The target is a LexA repressor DNA-binding domain-containing protein from Halobacteriovorax sp., possibly represented here by a single domain: MLSIYQEERLKEKKTYPKMREIGVFIRKFSREHGYAPSYRDLQDGCDISSTSVVQFYLNKMRGEGLLFYANGVSRTVRLTDDGKRIFNV

The starting design is a 93-residue minibinder: NLREIVREIMKKLRKGFRKKLSELIKNPELSKKEKEREFEFILSDFLDDMHFSVQRAVKERGLDEDKFLSLALKQAQRDMRAFRREFERLVRQ

Folding the sequences together gives this model.
Amino acid sequence: MLSIYQEERLKEKKTYPKMREIGVFIRKFSREHGYAPSYRDLQDGCDISSTSVVQFYLNKMRGEGLLFYANGVSRTVRLTDDGKRIFNV
Amino acid sequence: NLREIVREIMKKLRKGFRKKLSELIKNPELSKKEKEREFEFILSDFLDDMHFSVQRAVKERGLDEDKFLSLALKQAQRDMRAFRREFERLVRQ
């Protein structure tokens, strides 16, 4: 569970606005479709230029404890409880 | 050459990181556990700085974003492993 200090440090990062956008999109997409978004869905839905940038953000967000996904397996991304709380979704 | 550009960017980022690491290790007000926590934050900042430096270079130089980011990430991950070993040695002193 992220502390208040850790949450504040996270929100100050230049990467935070895009992480929030991605988190909100994951939740919305999953609720609308009943399955998780693919990398292509994330690129299209979050206006991300390449799959390498998607990979960067997902890896970063997993390392911060905001989401899960299985390496090499499509449509496995989902928010953790911390991710849902921090992004208010 | 993409590899040379990556080396230049990462050299600058490593210099900045080592300054932060030195300041962290020398801080007498932090416990070992607090230094470990802060190390993870500055390591995360290193990766973010790599990402933004890569994005800027791609835009300014018209580089292949996927190829350039892949190379830079690979080097950043090597640097991060080296930084972790360095941190572990220094924090034991």
């Amino acid at each position: 569970m992220l502390s208040i200090y850790q949450e504040e440090r996270l929100k100050e990062k230049k990467t935070y606005p895009k992480m929030r956008e991605i988190g909100v999109f994951i939740r919305k997409f999953s609720r609308e479709h009943g399955y998780a978004p693919s990398y292509r869905d994330l690129q299209d839905g979050c206006d991300i230029s390449s799959t390498s940038v998607v990979q960067f953000y997902l890896n970063k967000m997993r390392g911060e404890g905001l989401l899960f996904y299985a390496n090499g397996v499509s449509r496995t991304v989902r928010l953790t409880d911390d991710g849902k709380r921090i992004f208010n979704v | 050459n993409l590899r040379e550009i990556v080396r230049e960017i990462m050299k600058k980022l490593r210099k900045g990181f080592r300054k932060k690491l030195s300041e962290l290790i020398k801080n007498p007000e932090l416990s070992k556990k607090e230094k470990e926590r802060e190390f993870e934050f500055i390591l995360s900042d290193f990766l973010d700085d790599m990402h933004f430096s890569v994005q800027r270079a791609v835009k300014e130089r018209g580089l292949d974003e996927d190829k350039f980011l892949s190379l830079a990430l690979k080097q950043a991950q090597r640097d991060m492993r080296a930084f972790r070993r360095e941190f572990e040695r220094l924090v034991r002193q």

The site on the target comprises an N-terminal stretch, which includes Y5, Q6, T15 and the basic residues R9, K13 and K14, and a largely helical stretch from S49 to E64, which presents several serines, the hydrophobic V53 and F56, and the basic K60. The starting binder meets this surface with its second and third helices. Every structure and binding effect described here is a computational prediction, and none is a measurement. Each design is made from, and compared with, the best design so far, termed the baseline.

## Design 1: E65M

With E65M applied, predicted binding to the target is maintained. Binder E65, in helix 3, hydrogen-bonds to target S49, whereas methionine rests against target V53. The new hydrophobic contact may offset the lost polar one. The starting design remains the baseline.

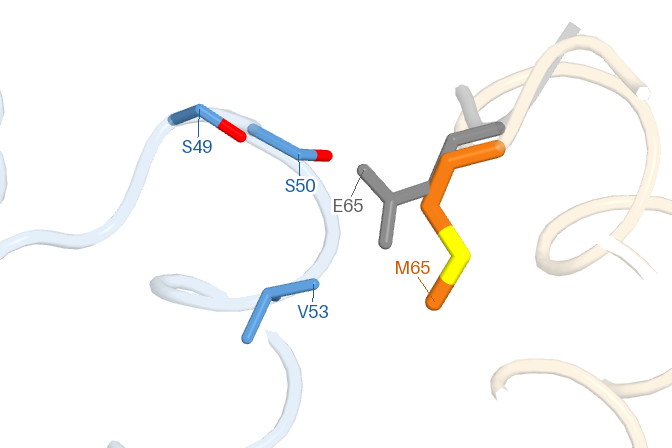
E65M beside target S49, S50 and V53, with the old side chain in gray, the new one in orange and target residues in blue. These views use one predicted model apiece and draw its polar contacts as dashes; a bond that most other predictions lack is treated as absent in the text.

## Design 2: D48Q

The D48Q variant is predicted to bind far less strongly than the baseline. Binder D48, in helix 2, forms salt bridges with target K13 and K60 and hydrogen-bonds to target T15. With glutamine, the binder cannot be placed reliably, probably because a neutral amide cannot balance the charge of the lysines. The mutation is discarded.

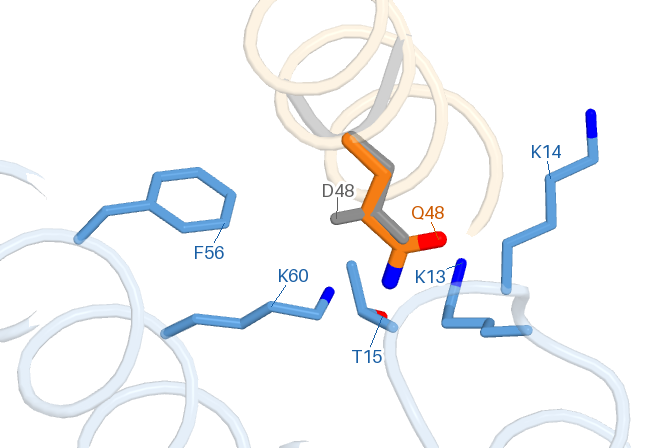
D48Q laid onto the earlier design's pose, with target K13, K14, T15, F56 and K60.

## Design 3: E38Q

Computed binding strength for the E38Q variant is higher than for the baseline. Binder E38, in helix 2, forms a salt bridge with target R9, while glutamine makes no lasting contact. Binder D45 now pairs with R9, and binder L47 and M50 gain packing against target K60 and F56, respectively. Binder D48 and H51 lose their respective packing against target T15 and V53. Removing a competing acid may free R9 and let the helix settle more favorably. This design becomes the baseline.

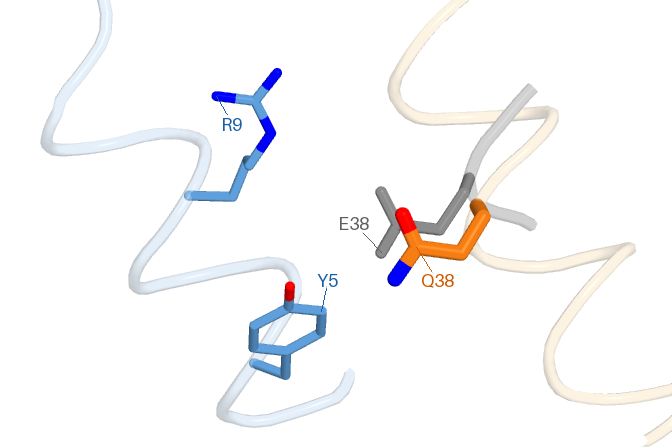
E38Q with target Y5 and R9.

## Design 4: D45T

In the D45T variant, the modelled association with the target is much weaker than in the baseline. Binder D45, in helix 2, forms salt bridges with target R9 and K13, and threonine leaves the complex without a dependable arrangement. A short, neutral side chain presumably cannot hold these basic residues. D45 is retained.

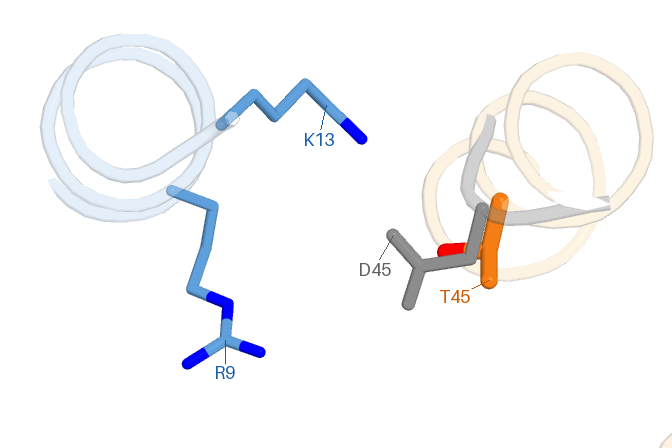
D45T with target R9 and K13.

## Design 5: H51F

The prediction for H51F points to a possible gain in affinity. Binder H51, in helix 2, lies against target F56; phenylalanine keeps this contact and also reaches target V53. A larger, nonpolar ring plausibly suits this hydrophobic patch better than imidazole does. H51F joins E38Q in the baseline.

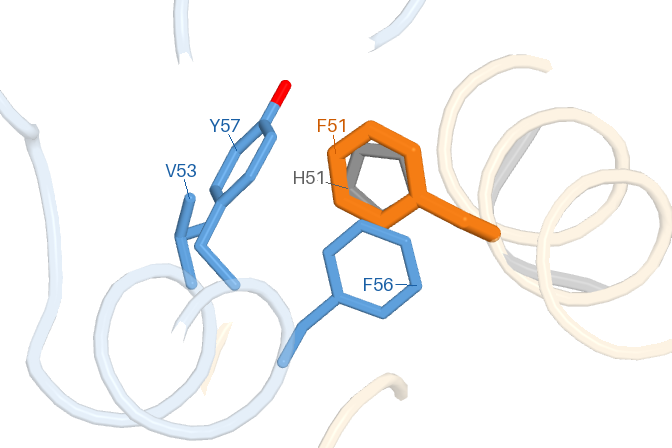
H51F with target V53, F56 and Y57.

## Design 6: L73Q

The computed verdict on L73Q is essentially unchanged binding. Binder L73, in helix 3, contacts target Q55, and glutamine leans on target F56 instead. One packing contact appears to substitute for the other despite the added polarity. The baseline keeps leucine.

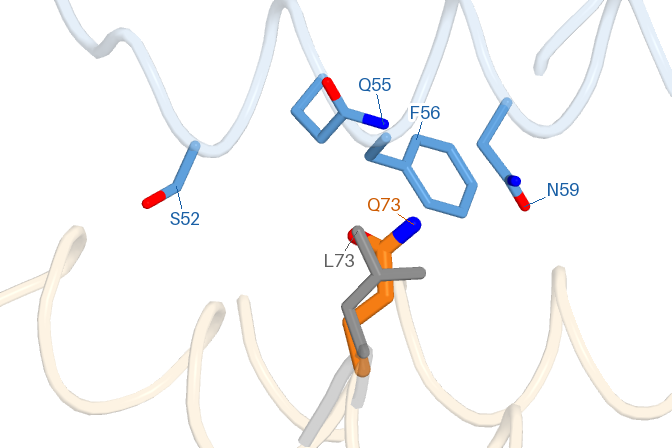
L73Q with target S52, Q55, F56 and N59.

## Design 7: D48M

With D48M applied, binding is expected to fall sharply. Methionine cannot reproduce the salt bridges from binder D48 to target K13 and K60, and it is a poor hydrogen-bond partner for target T15. No credible binding mode emerges. As with glutamine, the missing charge is the likely cause, and the mutation is dropped.

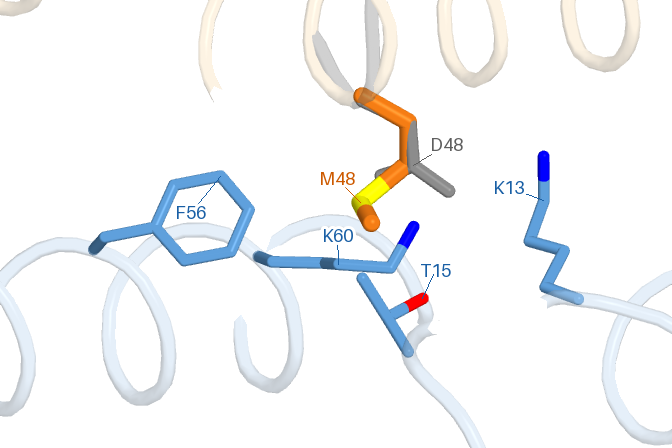
D48M superimposed on the earlier design's pose, with target K13, T15, F56 and K60.

## Design 8: D48E

The prediction suggests that the D48E variant binds less strongly than the baseline. Glutamate preserves the salt bridge to target K60 and the hydrogen bond to target T15, but lies against target K13 without pairing with its charge. The loss is smaller than with the neutral replacements, which suggests that charge matters most and that the shorter aspartate positions it better. D48 stays.

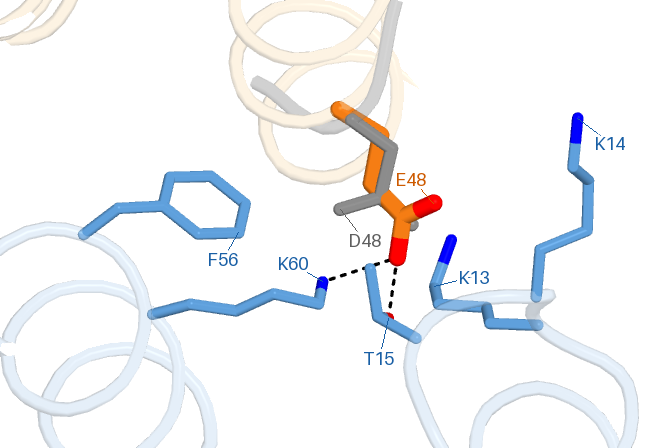
D48E with target K13, K14, T15, F56 and K60.

## Design 9: F51Q

Predicted binding strength for the F51Q variant is far lower than for the baseline. Binder F51 covers target V53 and F56, whereas with glutamine the position of the whole binder becomes uncertain. A flexible, polar amide is probably a poor substitute for a ring on this patch. The mutation is rejected.

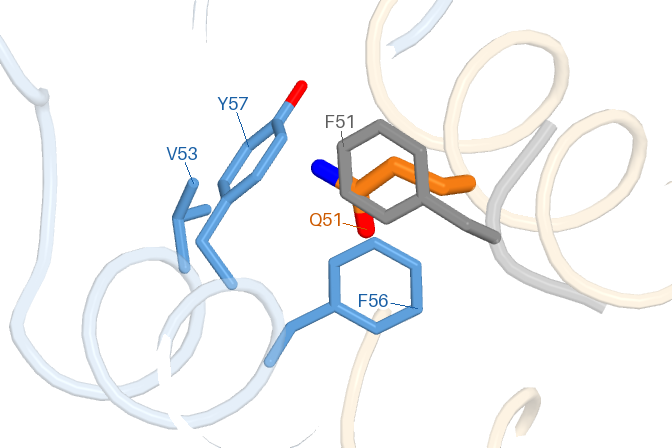
F51Q with target V53, F56 and Y57.

## Design 10: M50A

In the M50A variant, the computed interaction is weaker than in the baseline. Binder M50, in helix 2, touches target F56, while alanine has no stable contact. Binder F41 also loses its packing against target Q6, binder S44 its hydrogen bond to target E64, and binder D45 its salt bridge to target R9. Methionine may therefore help to seat the helix as a whole, and it is retained.

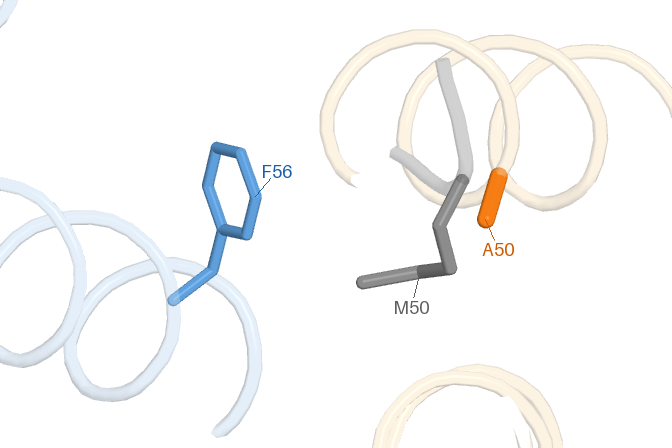
M50A with target F56.

## Design 11: L73N

For L73N, the prediction flags a possible loss of affinity. The packing of binder L73 against target Q55 gives way to glancing contact with target F56 and N59, and binder D48 loses its packing against target K60. Since glutamine is tolerated here, the shorter reach of asparagine is a likelier explanation than polarity alone. The baseline is unchanged.

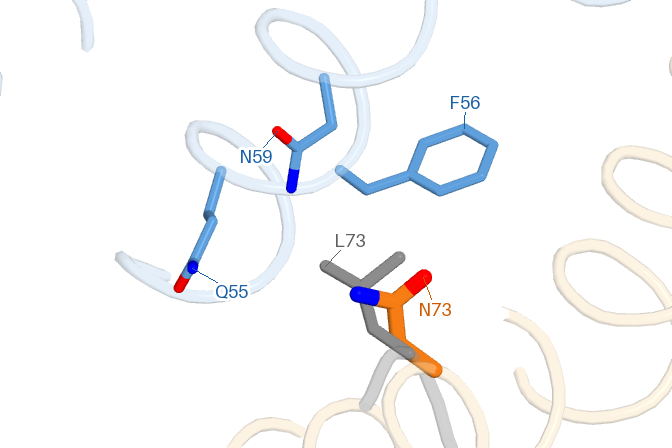
L73N with target Q55, F56 and N59.

## Design 12: Q77R

The verdict on Q77R is little change in predicted binding. Either side chain at this helix 3 position only grazes target N59. Elsewhere, binder F51 and D66 gain packing against target Y57 and S52, respectively, while binder F41 loses contact with target Q6 and binder S44 loses its hydrogen bonds to target K60 and E64. These shifts may cancel out. The mutation is not carried forward.

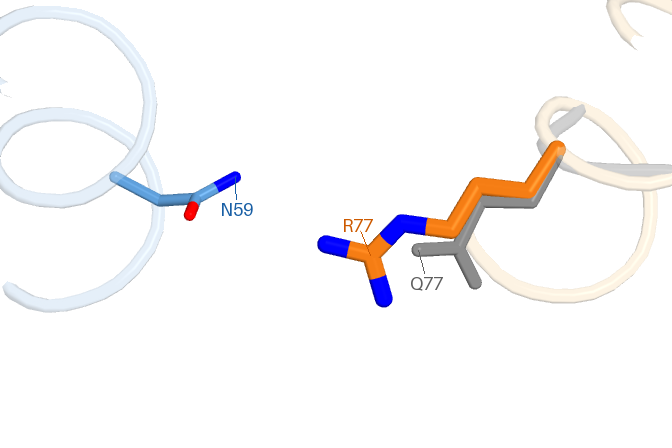
Q77R with target N59, the old binder laid onto the new pose.

## Design 13: L69S

With L69S applied, modelled binding is reduced. Binder L69, in helix 3, sits against target S52 and V53, but serine merely brushes S52, and binder M50 loses contact with target F56. A small, polar side chain probably leaves this edge of the hydrophobic patch uncovered. L69 is kept.

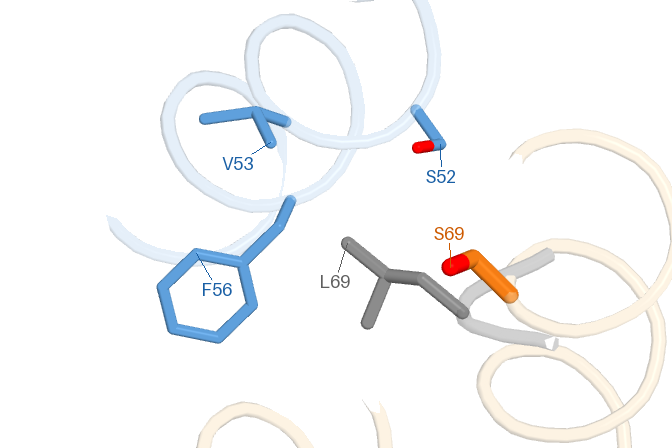
L69S with target S52, V53 and F56.

## Design 14: L47W

The L47W variant is predicted to bind more strongly than the baseline. Binder L47, in helix 2, contacts target F56 and K60. Tryptophan keeps these contacts, extends to target N59 and hydrogen-bonds to the backbone of F56. Binder L73 gains packing against target S52, although binder S44 loses a hydrogen bond to target K13. The gain plausibly arises because indole combines a broad packing surface with an NH donor. L47W enters the baseline alongside E38Q and H51F.

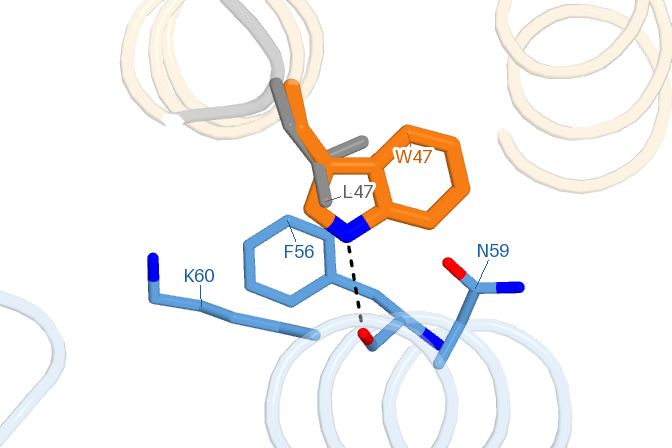
L47W with target F56, N59 and K60.

## Design 15: S44Q

Expected binding strength for the S44Q variant is about level with the baseline. Binder S44, in helix 2, hydrogen-bonds to target K60 and E64. Glutamine instead rests against target G63 and E64, and binder D48 loses its hydrogen bond to target T15. The added packing may compensate for these losses. The baseline keeps serine.

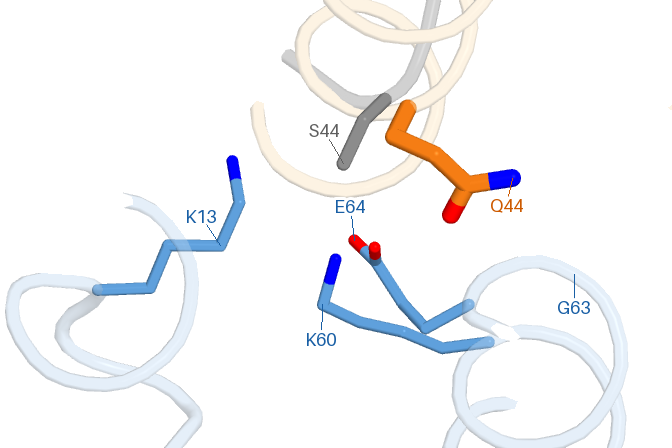
S44Q with target K13, K60, G63 and E64.

## Design 16: F51Y

In the F51Y variant, the predicted interaction is about as strong as in the baseline. Tyrosine covers target V53 and F56 as phenylalanine does, and binder S44 regains its hydrogen bond to target K13. The shared ring appears to matter more than the hydroxyl. F51 remains in place.

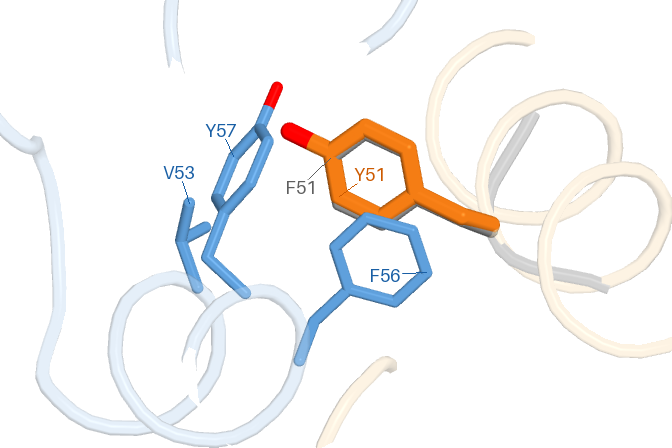
F51Y with target V53, F56 and Y57.

## Design 17: F41N

The prediction marks F41N as possibly neutral for affinity. Binder F41, in helix 2, lies across target Y5, Q6 and R9. Asparagine keeps only the packing against R9, to which its backbone also hydrogen-bonds. Either this bond compensates or the ring contributes little; the contacts do not settle which. The mutation is not adopted.

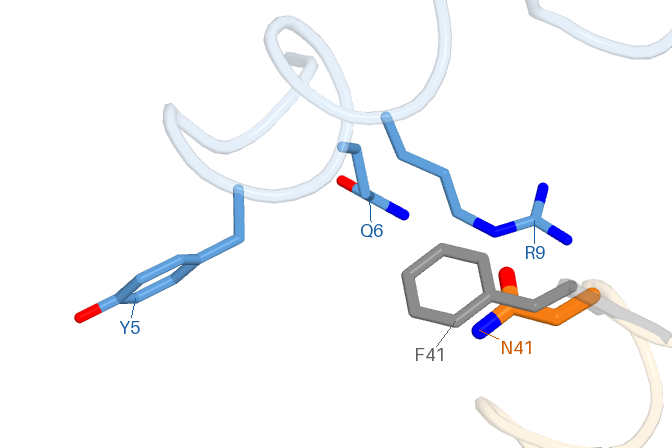
F41N with target Y5, Q6 and R9.

## Design 18: R37A

The computed verdict on R37A is roughly unchanged binding. Binder R37, in helix 2, rests on target Y5, while alanine makes no persistent contact. Together with F41N, this suggests that packing against Y5 adds little. The baseline stands.

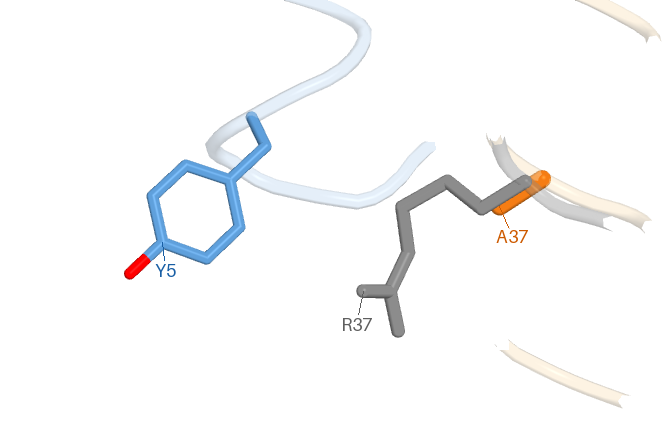
R37A with target Y5.

## Design 19: F51S

With F51S applied, predicted binding is greatly reduced. Serine still touches target F56 but no longer reaches target V53. Binder S44 gains a hydrogen bond to target K13, and binder D66 replaces binder E65 in hydrogen-bonding to target S50. These polar adjustments apparently cannot make up for the missing ring, and the mutation is discarded.

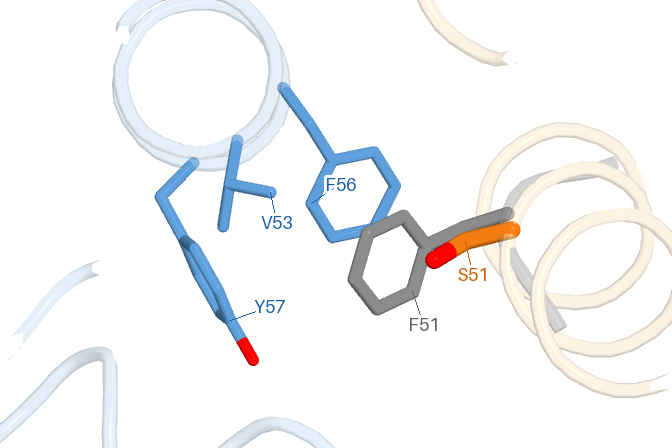
F51S with target V53, F56 and Y57.

## The final design and the preferences of the site

The best design overall is design 14, which carries E38Q, H51F and L47W and is predicted to bind far better than the starting design, with a confidently modelled interface.

Its sequence is: NLREIVREIMKKLRKGFRKKLSELIKNPELSKKEKERQFEFILSDFWDDMFFSVQRAVKERGLDEDKFLSLALKQAQRDMRAFRREFERLVRQ

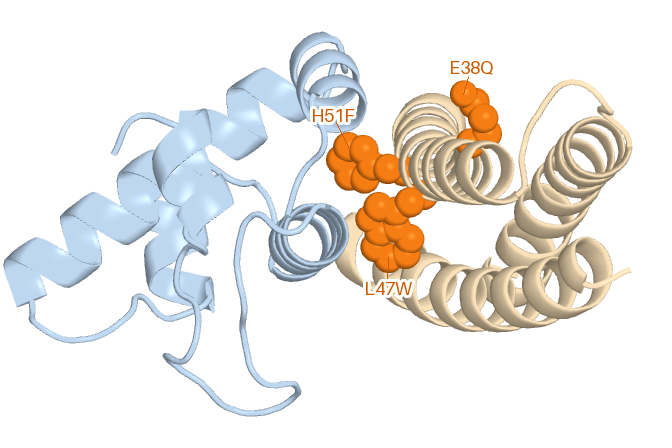
The final complex, with the target in pale blue, the binder in pale orange and the side chains changed by E38Q, L47W and H51F as orange spheres.

The predictions favor a binder whose second helix offers acidic residues to the target's basic cluster and aromatic residues to its hydrophobic patch. Binder D45 pairs with target R9 and K13, and binder D48 with target K13 and K60, whereas binder position 38 does better with neutral glutamine than with another acid. Phenylalanine or tyrosine at binder position 51 covers target V53 and F56, and tryptophan at binder position 47 adds both packing and a hydrogen bond to the target backbone.

Around this core, the predictions prefer binder side chains with sufficient reach: methionine at 50, leucine at 69, and leucine or glutamine at 73. Binder positions 37, 41, 44, 65 and 77 each tolerate the one substitution tried, while binder F52 and D66 contact the target but remain untested. The changes to avoid, according to the predictions, are removing the charge at 45 or 48, lengthening the acid at 48, replacing the ring at 51 with a polar, nonaromatic side chain, and moving to the smaller residues tried at 50, 69 and 73.